User: The target is the CRISPR type III-B/RAMP module-associated protein Cmr5.

Target sequence: MQTKSQKYAALIYRQVVGDQVARMNEKSRVKYGSWALRLPYLVRRAGLQQALAYVHARSTKERSEGEEAGLILLDHLAHVLGFSNREALLQQVRTADLRTYMRLTREALAALEWYRRFAQSVLKVDHTVAMDAGSDIR

Starting nanobody, numbered sequentially: QVQLQESGGGLVQAGGSLRLSCAASGNDFRNYILGWYRQAPGKEREFVAGIVAIYPVYADSVKGRFTISRDNAKNTVYLQMNSLKPEDTAVYYCAAFDTSDDKYYWGQGTQVTVSS

The two are predicted to dock like this:
Amino acid sequence: MQTKSQKYAALIYRQVVGDQVARMNEKSRVKYGSWALRLPYLVRRAGLQQALAYVHARSTKERSEGEEAGLILLDHLAHVLGFSNREALLQQVRTADLRTYMRLTREALAALEWYRRFAQSVLKVDHTVAMDAGSDIR
Amino acid sequence: QVQLQESGGGLVQAGGSLRLSCAASGNDFRNYILGWYRQAPGKEREFVAGIVAIYPVYADSVKGRFTISRDNAKNTVYLQMNSLKPEDTAVYYCAAFDTSDDKYYWGQGTQVTVSS
């Protein structure tokens, strides 16, 4: 029987090596990986709702190359968590009762661990590469 | 530490087939995410196919032509390459991501040359 973590690993690996990410130029790929590195930290510090809203806001306000990378990551996470797209996930997170919110937070963190691991190992993105490509300032 | 050894490369005519094999050392083969990458001269290494547990993943350029499989009893991953094209010419690398230490391990590569 497959564990939930093994299922997440398979789904997320498929996304990370898939065409959406593979078609990204270097700057966009680094931006995607940078969000993957940062998002679990943001969730732990600010909570799920605030972290997802932050990524969404930063990704819709940028006018430079790579602006879509954060939105793609949110769509990828949404699909892993069982939502059709990032809008459905964001809506559920805004309106969920406490029990559902806590479950989604745990599930998101479990999934985000795989995004972080693959950003480093598959995409070869780390803090040094992200900073050199003009990613978000911390 | 994981060591990987590819075999099965060679010269083949366009439209032909090859089967690559990659034998892995170590006791935790079931925990590996296994894959094949390729690098043509003057190009960056690119993803070809991967397998997570039983779930295969393919680059669009090889879908329907290549099949990845694994044999956990033999600690081996395979890439069956059919309907080969000259643009498939590259060095093919086996890769293993060991989920126990988060490290990627690479083989030395095997040359595949598809003549027109």

Nothing here is measured; every structure and every effect on binding is a model's prediction.

The first step is Y55R with Y104I. In the binder, Y55 of CDR2 rests against target Q2 and A10, and Y104 of CDR3 against target S121 and V122. Is the variant a predicted improvement or a regression?

Expert: A predicted regression, so the starting design remains the baseline. The variant cannot be placed reliably on the target. Losing either aromatic ring may matter, and arginine would bring positive charge near target R14.

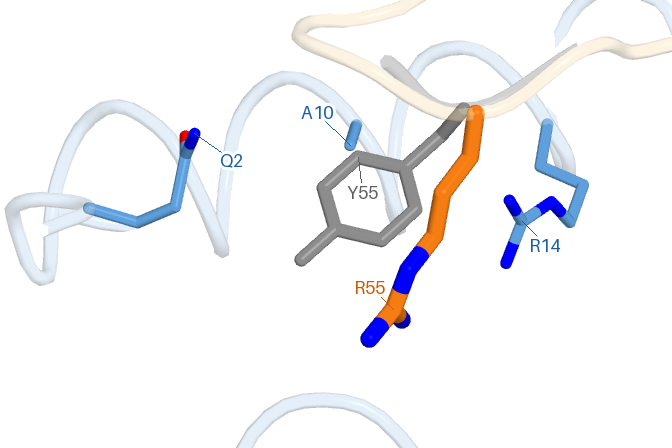
Y55R, overlaid on the baseline pose, near target Q2, A10 and R14, with the old side chain gray, the new one orange and target residues blue. Throughout, dashed lines are the polar contacts of just the one model drawn; the description keeps to bonds found in a majority of the models.

User: Next come V57T and D102E. V57 in CDR2 touches target Y13 and R14, while D102 in CDR3 forms a salt bridge with target R117. Which way does predicted affinity shift?

Expert: Downward, and neither is kept. The binding position becomes uncertain. Threonine makes a hydrophobic contact more polar and glutamate moves a charge outward, but their effects cannot be separated.

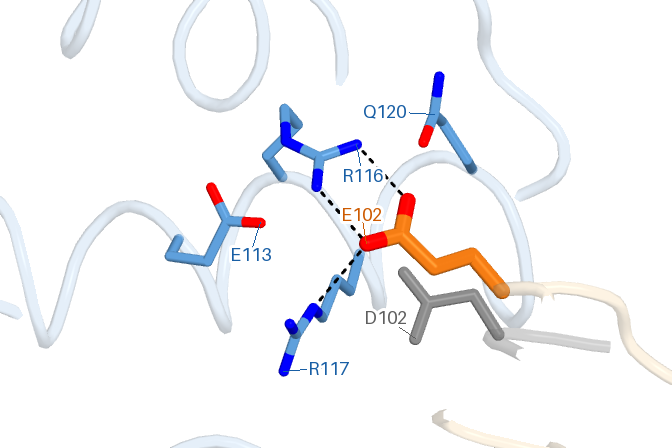
D102E beside target E113, R116, R117 and Q120.

User: I33 in CDR1 sits against target Y13 and F118, and A53 in CDR2 grazes target Q2. After I33R and A53G, how well should the nanobody bind?

Expert: Probably less well than the baseline, which stands. No dependable pose emerges. Burying a charge against two aromatic rings is plausibly costly, though glycine could also loosen CDR2.

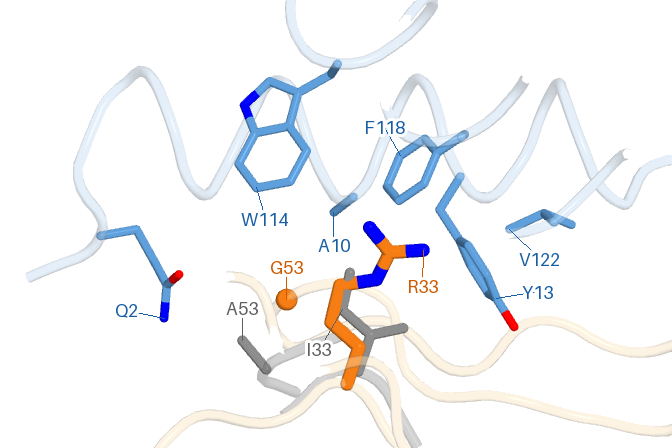
I33R and A53G, overlaid on the baseline pose, with target Q2, A10, Y13, W114, F118 and V122.

User: What about R30S with A53Y? R30 in CDR1 has no lasting target contact, and A53 only brushes target Q2. Improvement or regression?

Expert: A large predicted improvement, and both enter the baseline. Y53 lies against target Q6, while S30 still makes no steady contact. The backbone of binder P56 gains a hydrogen bond to target R14, and binder V57 leaves target Y13. The tyrosine may fill space that alanine leaves empty, although removing a positive charge could also help against this arginine-rich surface.

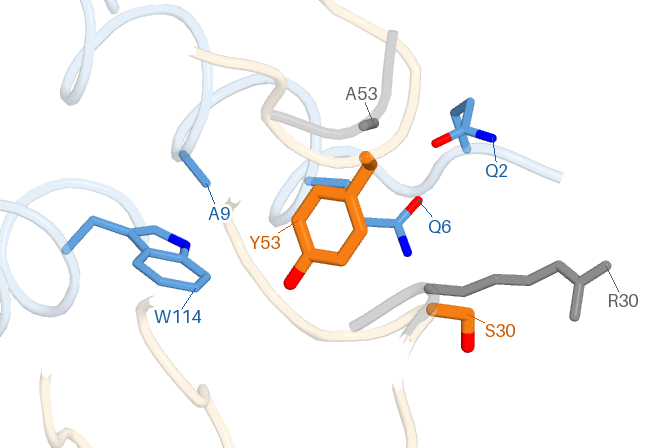
A53Y and R30S, shown with target Q2, Q6, A9 and W114.

User: Now T99D and D102Y, both in CDR3. T99 touches target W114 and hydrogen-bonds to target R117 through its backbone; D102 pairs with that arginine. Where does affinity go?

Expert: Sharply downward in the prediction, so both are dropped. The complex has no well-defined arrangement. Tyrosine cannot form the salt bridge, and aspartate may be poorly suited to lying against tryptophan.

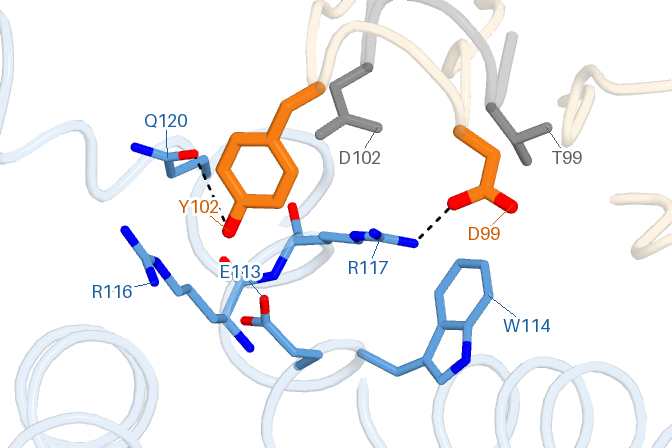
D102Y and T99D with target E113, W114, R116, R117 and Q120.

User: Suppose D102Y comes with Y104F instead. D102 holds the salt bridge to target R117, and in this baseline Y104 hydrogen-bonds to target Y13 and touches V122. How well does that bind?

Expert: Probably far less well, and the baseline holds. Y102 meets target W114 and R117, F104 meets S121 and V122, and binder D60 touches target D19. The salt bridge and the hydrogen bonds from positions 99 and 104 disappear, and the added ring contacts apparently fail to compensate.

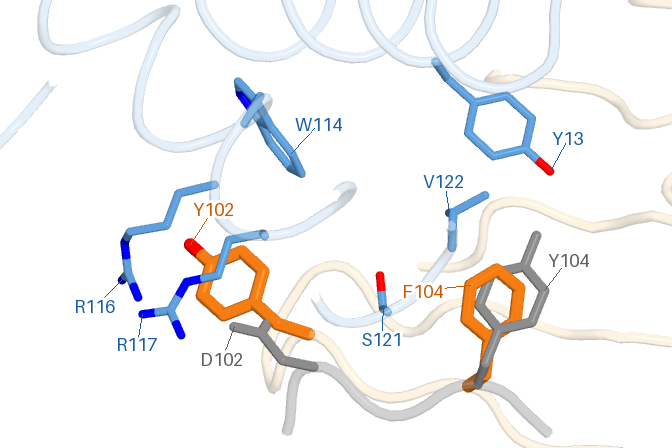
D102Y and Y104F with target Y13, W114, R116, R117, S121 and V122.

User: Take Y53A, I54T and F97W together. In CDR2, Y53 contacts target Q6 and I54 contacts Q2; F97 in CDR3 contacts target F118 and S121. Is this a gain or a loss?

Expert: A large predicted loss, so none is retained. The variant has no trustworthy placement. CDR2 gives up nonpolar surface, while tryptophan may crowd position 97; either could be responsible.

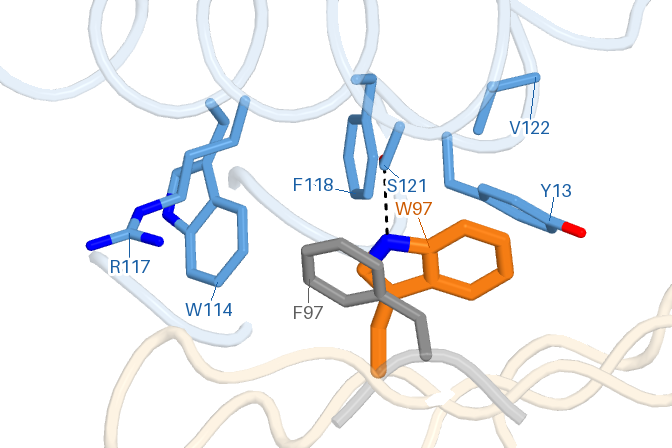
F97W among target Y13, W114, R117, F118, S121 and V122.

User: Then I33V and I54W. I33 lies against target Y13 and F118, and I54 against target Q2. In which direction does affinity move?

Expert: Steeply downward, by prediction; the baseline is unchanged. Both new residues keep those partners, and binder V57 regains target Y13. However, binder Y37 and Y104 both lose their hydrogen bonds to Y13, suggesting that a smaller residue at 33 or a bulkier one at 54 shifts the fit around that ring.

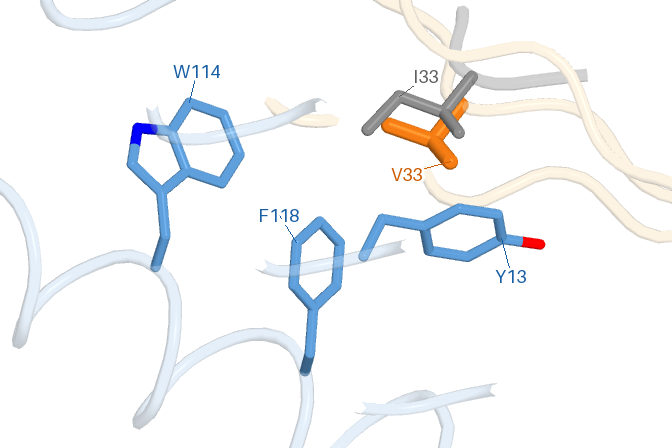
I33V next to target Y13, W114 and F118.

User: Consider F97Y, D102E and Y104L in CDR3. F97 touches target F118 and S121, D102 pairs with target R117, and Y104 touches target V122 and hydrogen-bonds to Y13. How does this version bind?

Expert: Probably better, and all three join the baseline. Y97 adds a contact with target R117. E102 forms salt bridges with both R116 and R117, despite approaching the like-charged target E113. L104 rests on target S121, giving up the hydrogen bond. Glutamate's longer reach may help, but D102E also appears in the earlier regression with V57T, so it cannot take the credit alone.

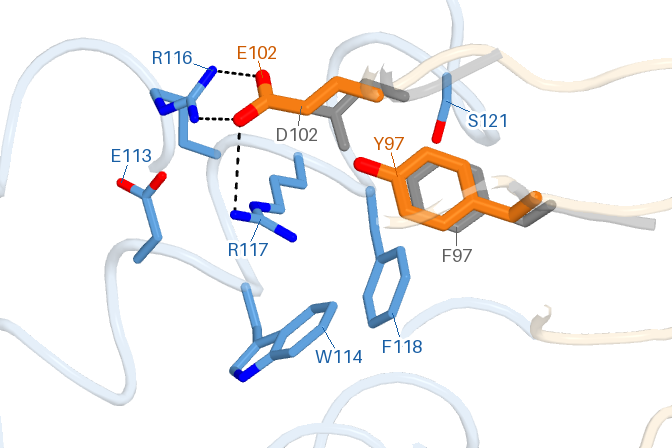
F97Y and D102E with target E113, W114, R116, R117, F118 and S121.

User: Next are G50R and E102S. G50 in CDR2 lightly touches target Y13, and E102 bridges target R116 and R117. Better or worse?

Expert: Much worse in the prediction, and both are discarded. No convincing pose is found. Serine gives up both salt bridges, and arginine may not fit where glycine sits beside Y13.

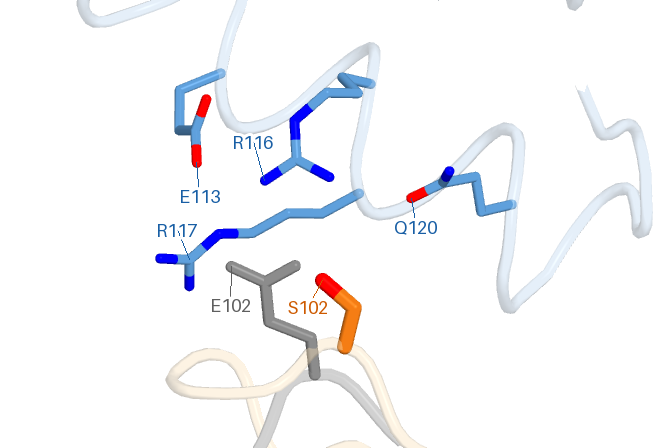
E102S, overlaid on the baseline pose, near target E113, R116, R117 and Q120.

User: How do I54V and Y55K shift affinity? I54 contacts target Q2, and Y55 contacts Q2 and A10.

Expert: Predicted affinity drops, so the baseline stays. V54 still reaches Q2, but K55 keeps only A10 and sits near the positive target R14. Repulsion and the lost ring would also fit the earlier Y55R result, though neither substitution is tested alone.

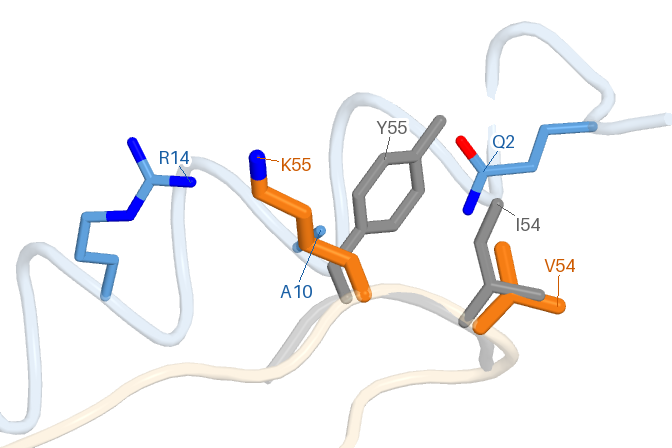
Y55K and I54V beside target Q2, A10 and R14.

User: Now Y55W with P56E. Y55 rests on target Q2 and A10, while its CDR2 neighbor P56 has no steady contact in the current baseline. How well does the result bind?

Expert: Probably better than before, and both are carried forward. W55 spreads across target Q2, Q6, K7 and A10, and the E56 backbone hydrogen-bonds to target R14. The broader ring plausibly covers more of this helix. Glutamate may suit the positive surroundings, but it shows no salt bridge.

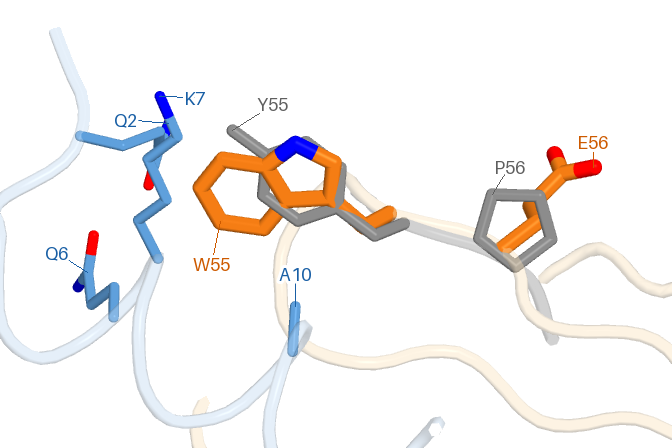
Y55W and P56E with target Q2, Q6, K7 and A10.

User: What of G50F, Y53L and I54L? G50 skims target Y13, Y53 touches target Q6, and I54 touches Q2. An improvement or a regression?

Expert: A large predicted regression, leaving the baseline intact. The binder's placement is unresolved. As with G50R, position 50 may lack room for a big side chain, though the leucines also reshape CDR2.

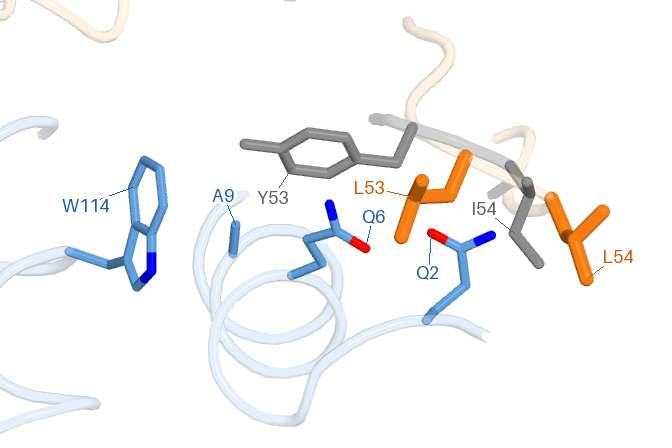
Y53L and I54L, overlaid on the baseline pose, with target Q2, Q6, A9 and W114.

User: The next pair is V52F and Y53N. V52 in CDR2 nestles against target A9, A10 and Y13, and Y53 against Q6. Which way does affinity go?

Expert: It is predicted to fall a long way, and neither stays. F52 touches target Q6 and A9 but misses A10 and Y13. N53 hydrogen-bonds to Q6, while binder E56 loses its bond to target R14. Phenylalanine may be too large for the valine's niche, displacing the loop.

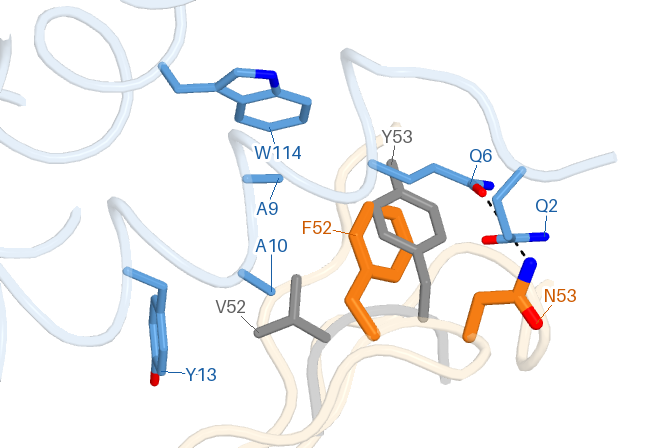
V52F and Y53N with target Q2, Q6, A9, A10, Y13 and W114.

User: V57 now touches target R14, and E102 pairs with target R116 and R117. After V57T and E102D, how is binding?

Expert: Probably much weaker, so the baseline keeps V57 and E102. T57 touches target Y13 and R14, but D102 bridges only R117. Binder Y97 also loses target R117, and binder L104 loses target S121. The shorter acid may weaken CDR3's hold, yet V57T is present in both regressions that swap these acids and could itself be harmful.

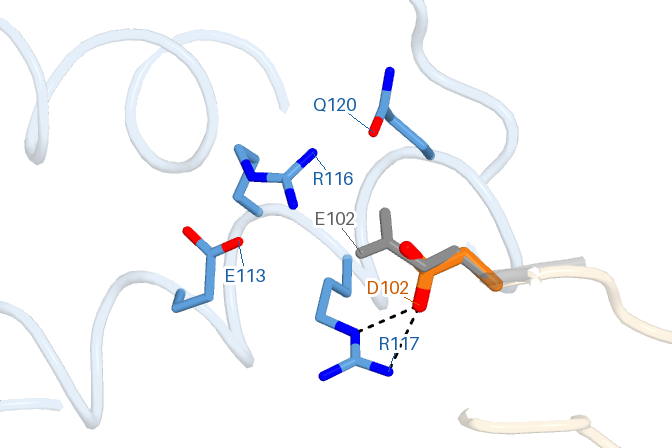
E102D near target E113, R116, R117 and Q120.

User: Try Y53F, V57L and L104W. Y53 contacts target Q6, V57 contacts R14, and L104 now contacts S121 and V122. Does this improve on the baseline or regress?

Expert: It is predicted to regress and is set aside. F53 adds target A9, L57 adds Y13, and W104 adds Y13 plus a hydrogen bond to S121. Meanwhile, binder E56 loses its bond to target R14, and binder Y97 loses target R117 and F118. The added bulk may push neighbors off their partners.

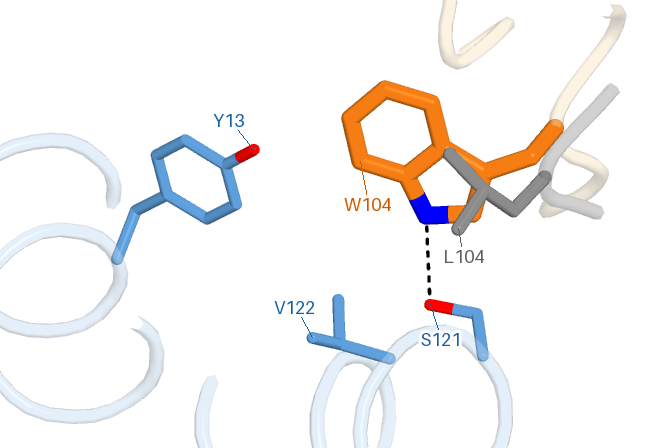
L104W against target Y13, S121 and V122.

User: And Y53F with Y97I and L104G? Y53 lies on target Q6, Y97 on R117, F118 and S121, and L104 on S121 and V122. Up or down?

Expert: Down, in the prediction, so none is adopted. F53 reaches target Q6, A9 and W114, but I97 loses R117 and G104 merely grazes S121 and K124. Thinner coverage by CDR3 probably outweighs any benefit in CDR2.

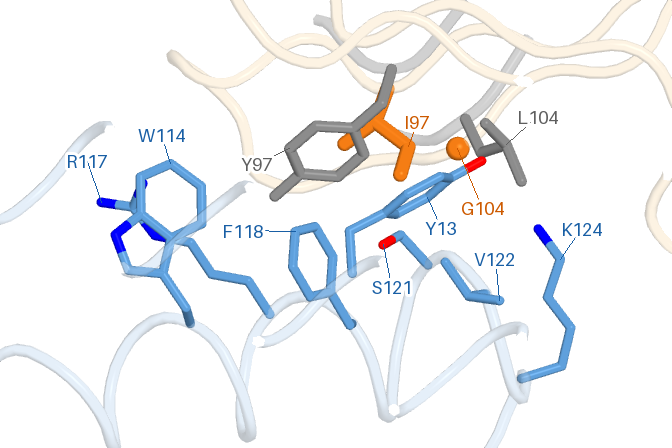
Y97I and L104G with target Y13, W114, R117, F118, S121, V122 and K124.

User: Take V57Y and Y97D. V57 touches target R14, and Y97 touches target R117, F118 and S121. How well does this variant bind?

Expert: Probably far less well, and the baseline stands. There is no reliable pose. Aspartate would replace a ring with a charge beside the hydrophobic F118, and tyrosine may crowd position 57.

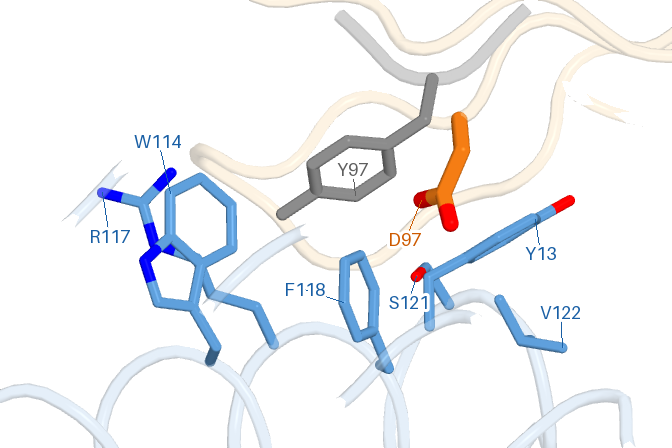
Y97D, overlaid on the baseline pose, with target Y13, W114, R117, F118, S121 and V122.

User: Which design is best overall, and what does this target want?

Expert: The best carries R30S, A53Y, Y55W, P56E, F97Y, D102E and Y104L. It has a confidently modelled interface and is predicted to bind far better than the start.

Its sequence is: QVQLQESGGGLVQAGGSLRLSCAASGNDFSNYILGWYRQAPGKEREFVAGIVYIWEVYADSVKGRFTISRDNAKNTVYLQMNSLKPEDTAVYYCAAYDTSDEKLYWGQGTQVTVSS

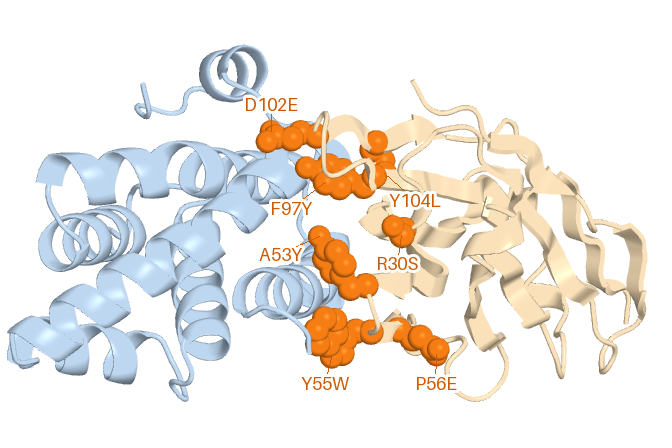
The whole final complex, with the target pale blue, the binder pale orange and side chains that differ from the start as orange spheres.

Since substitutions always come in groups, individual preferences are inferences. Around target Y13, the predictions favor compact hydrophobic binder residues, I33 and V52, with glycine at 50. Framework F47 adds contact there, and Y37 a hydrogen bond. Along the target stretch from Q2 to R14, they favor aromatic Y53 and W55, with I54 and V57 alongside and a backbone hydrogen bond from position 56.

In CDR3, they favor an aromatic Y97 against target R117, F118 and S121, T99 against W114, an acid at 102 long enough to reach both R116 and R117, and a medium-sized hydrophobic L104 against S121 and V122.

They disfavor positive charge at 55, charges at 33, 97 or 99, bulk at 50 or 52, and losing the acid at 102. Extra contacts appear to offer little when they cost the existing hydrogen bonds and salt bridges to target Y13, R14 and R117.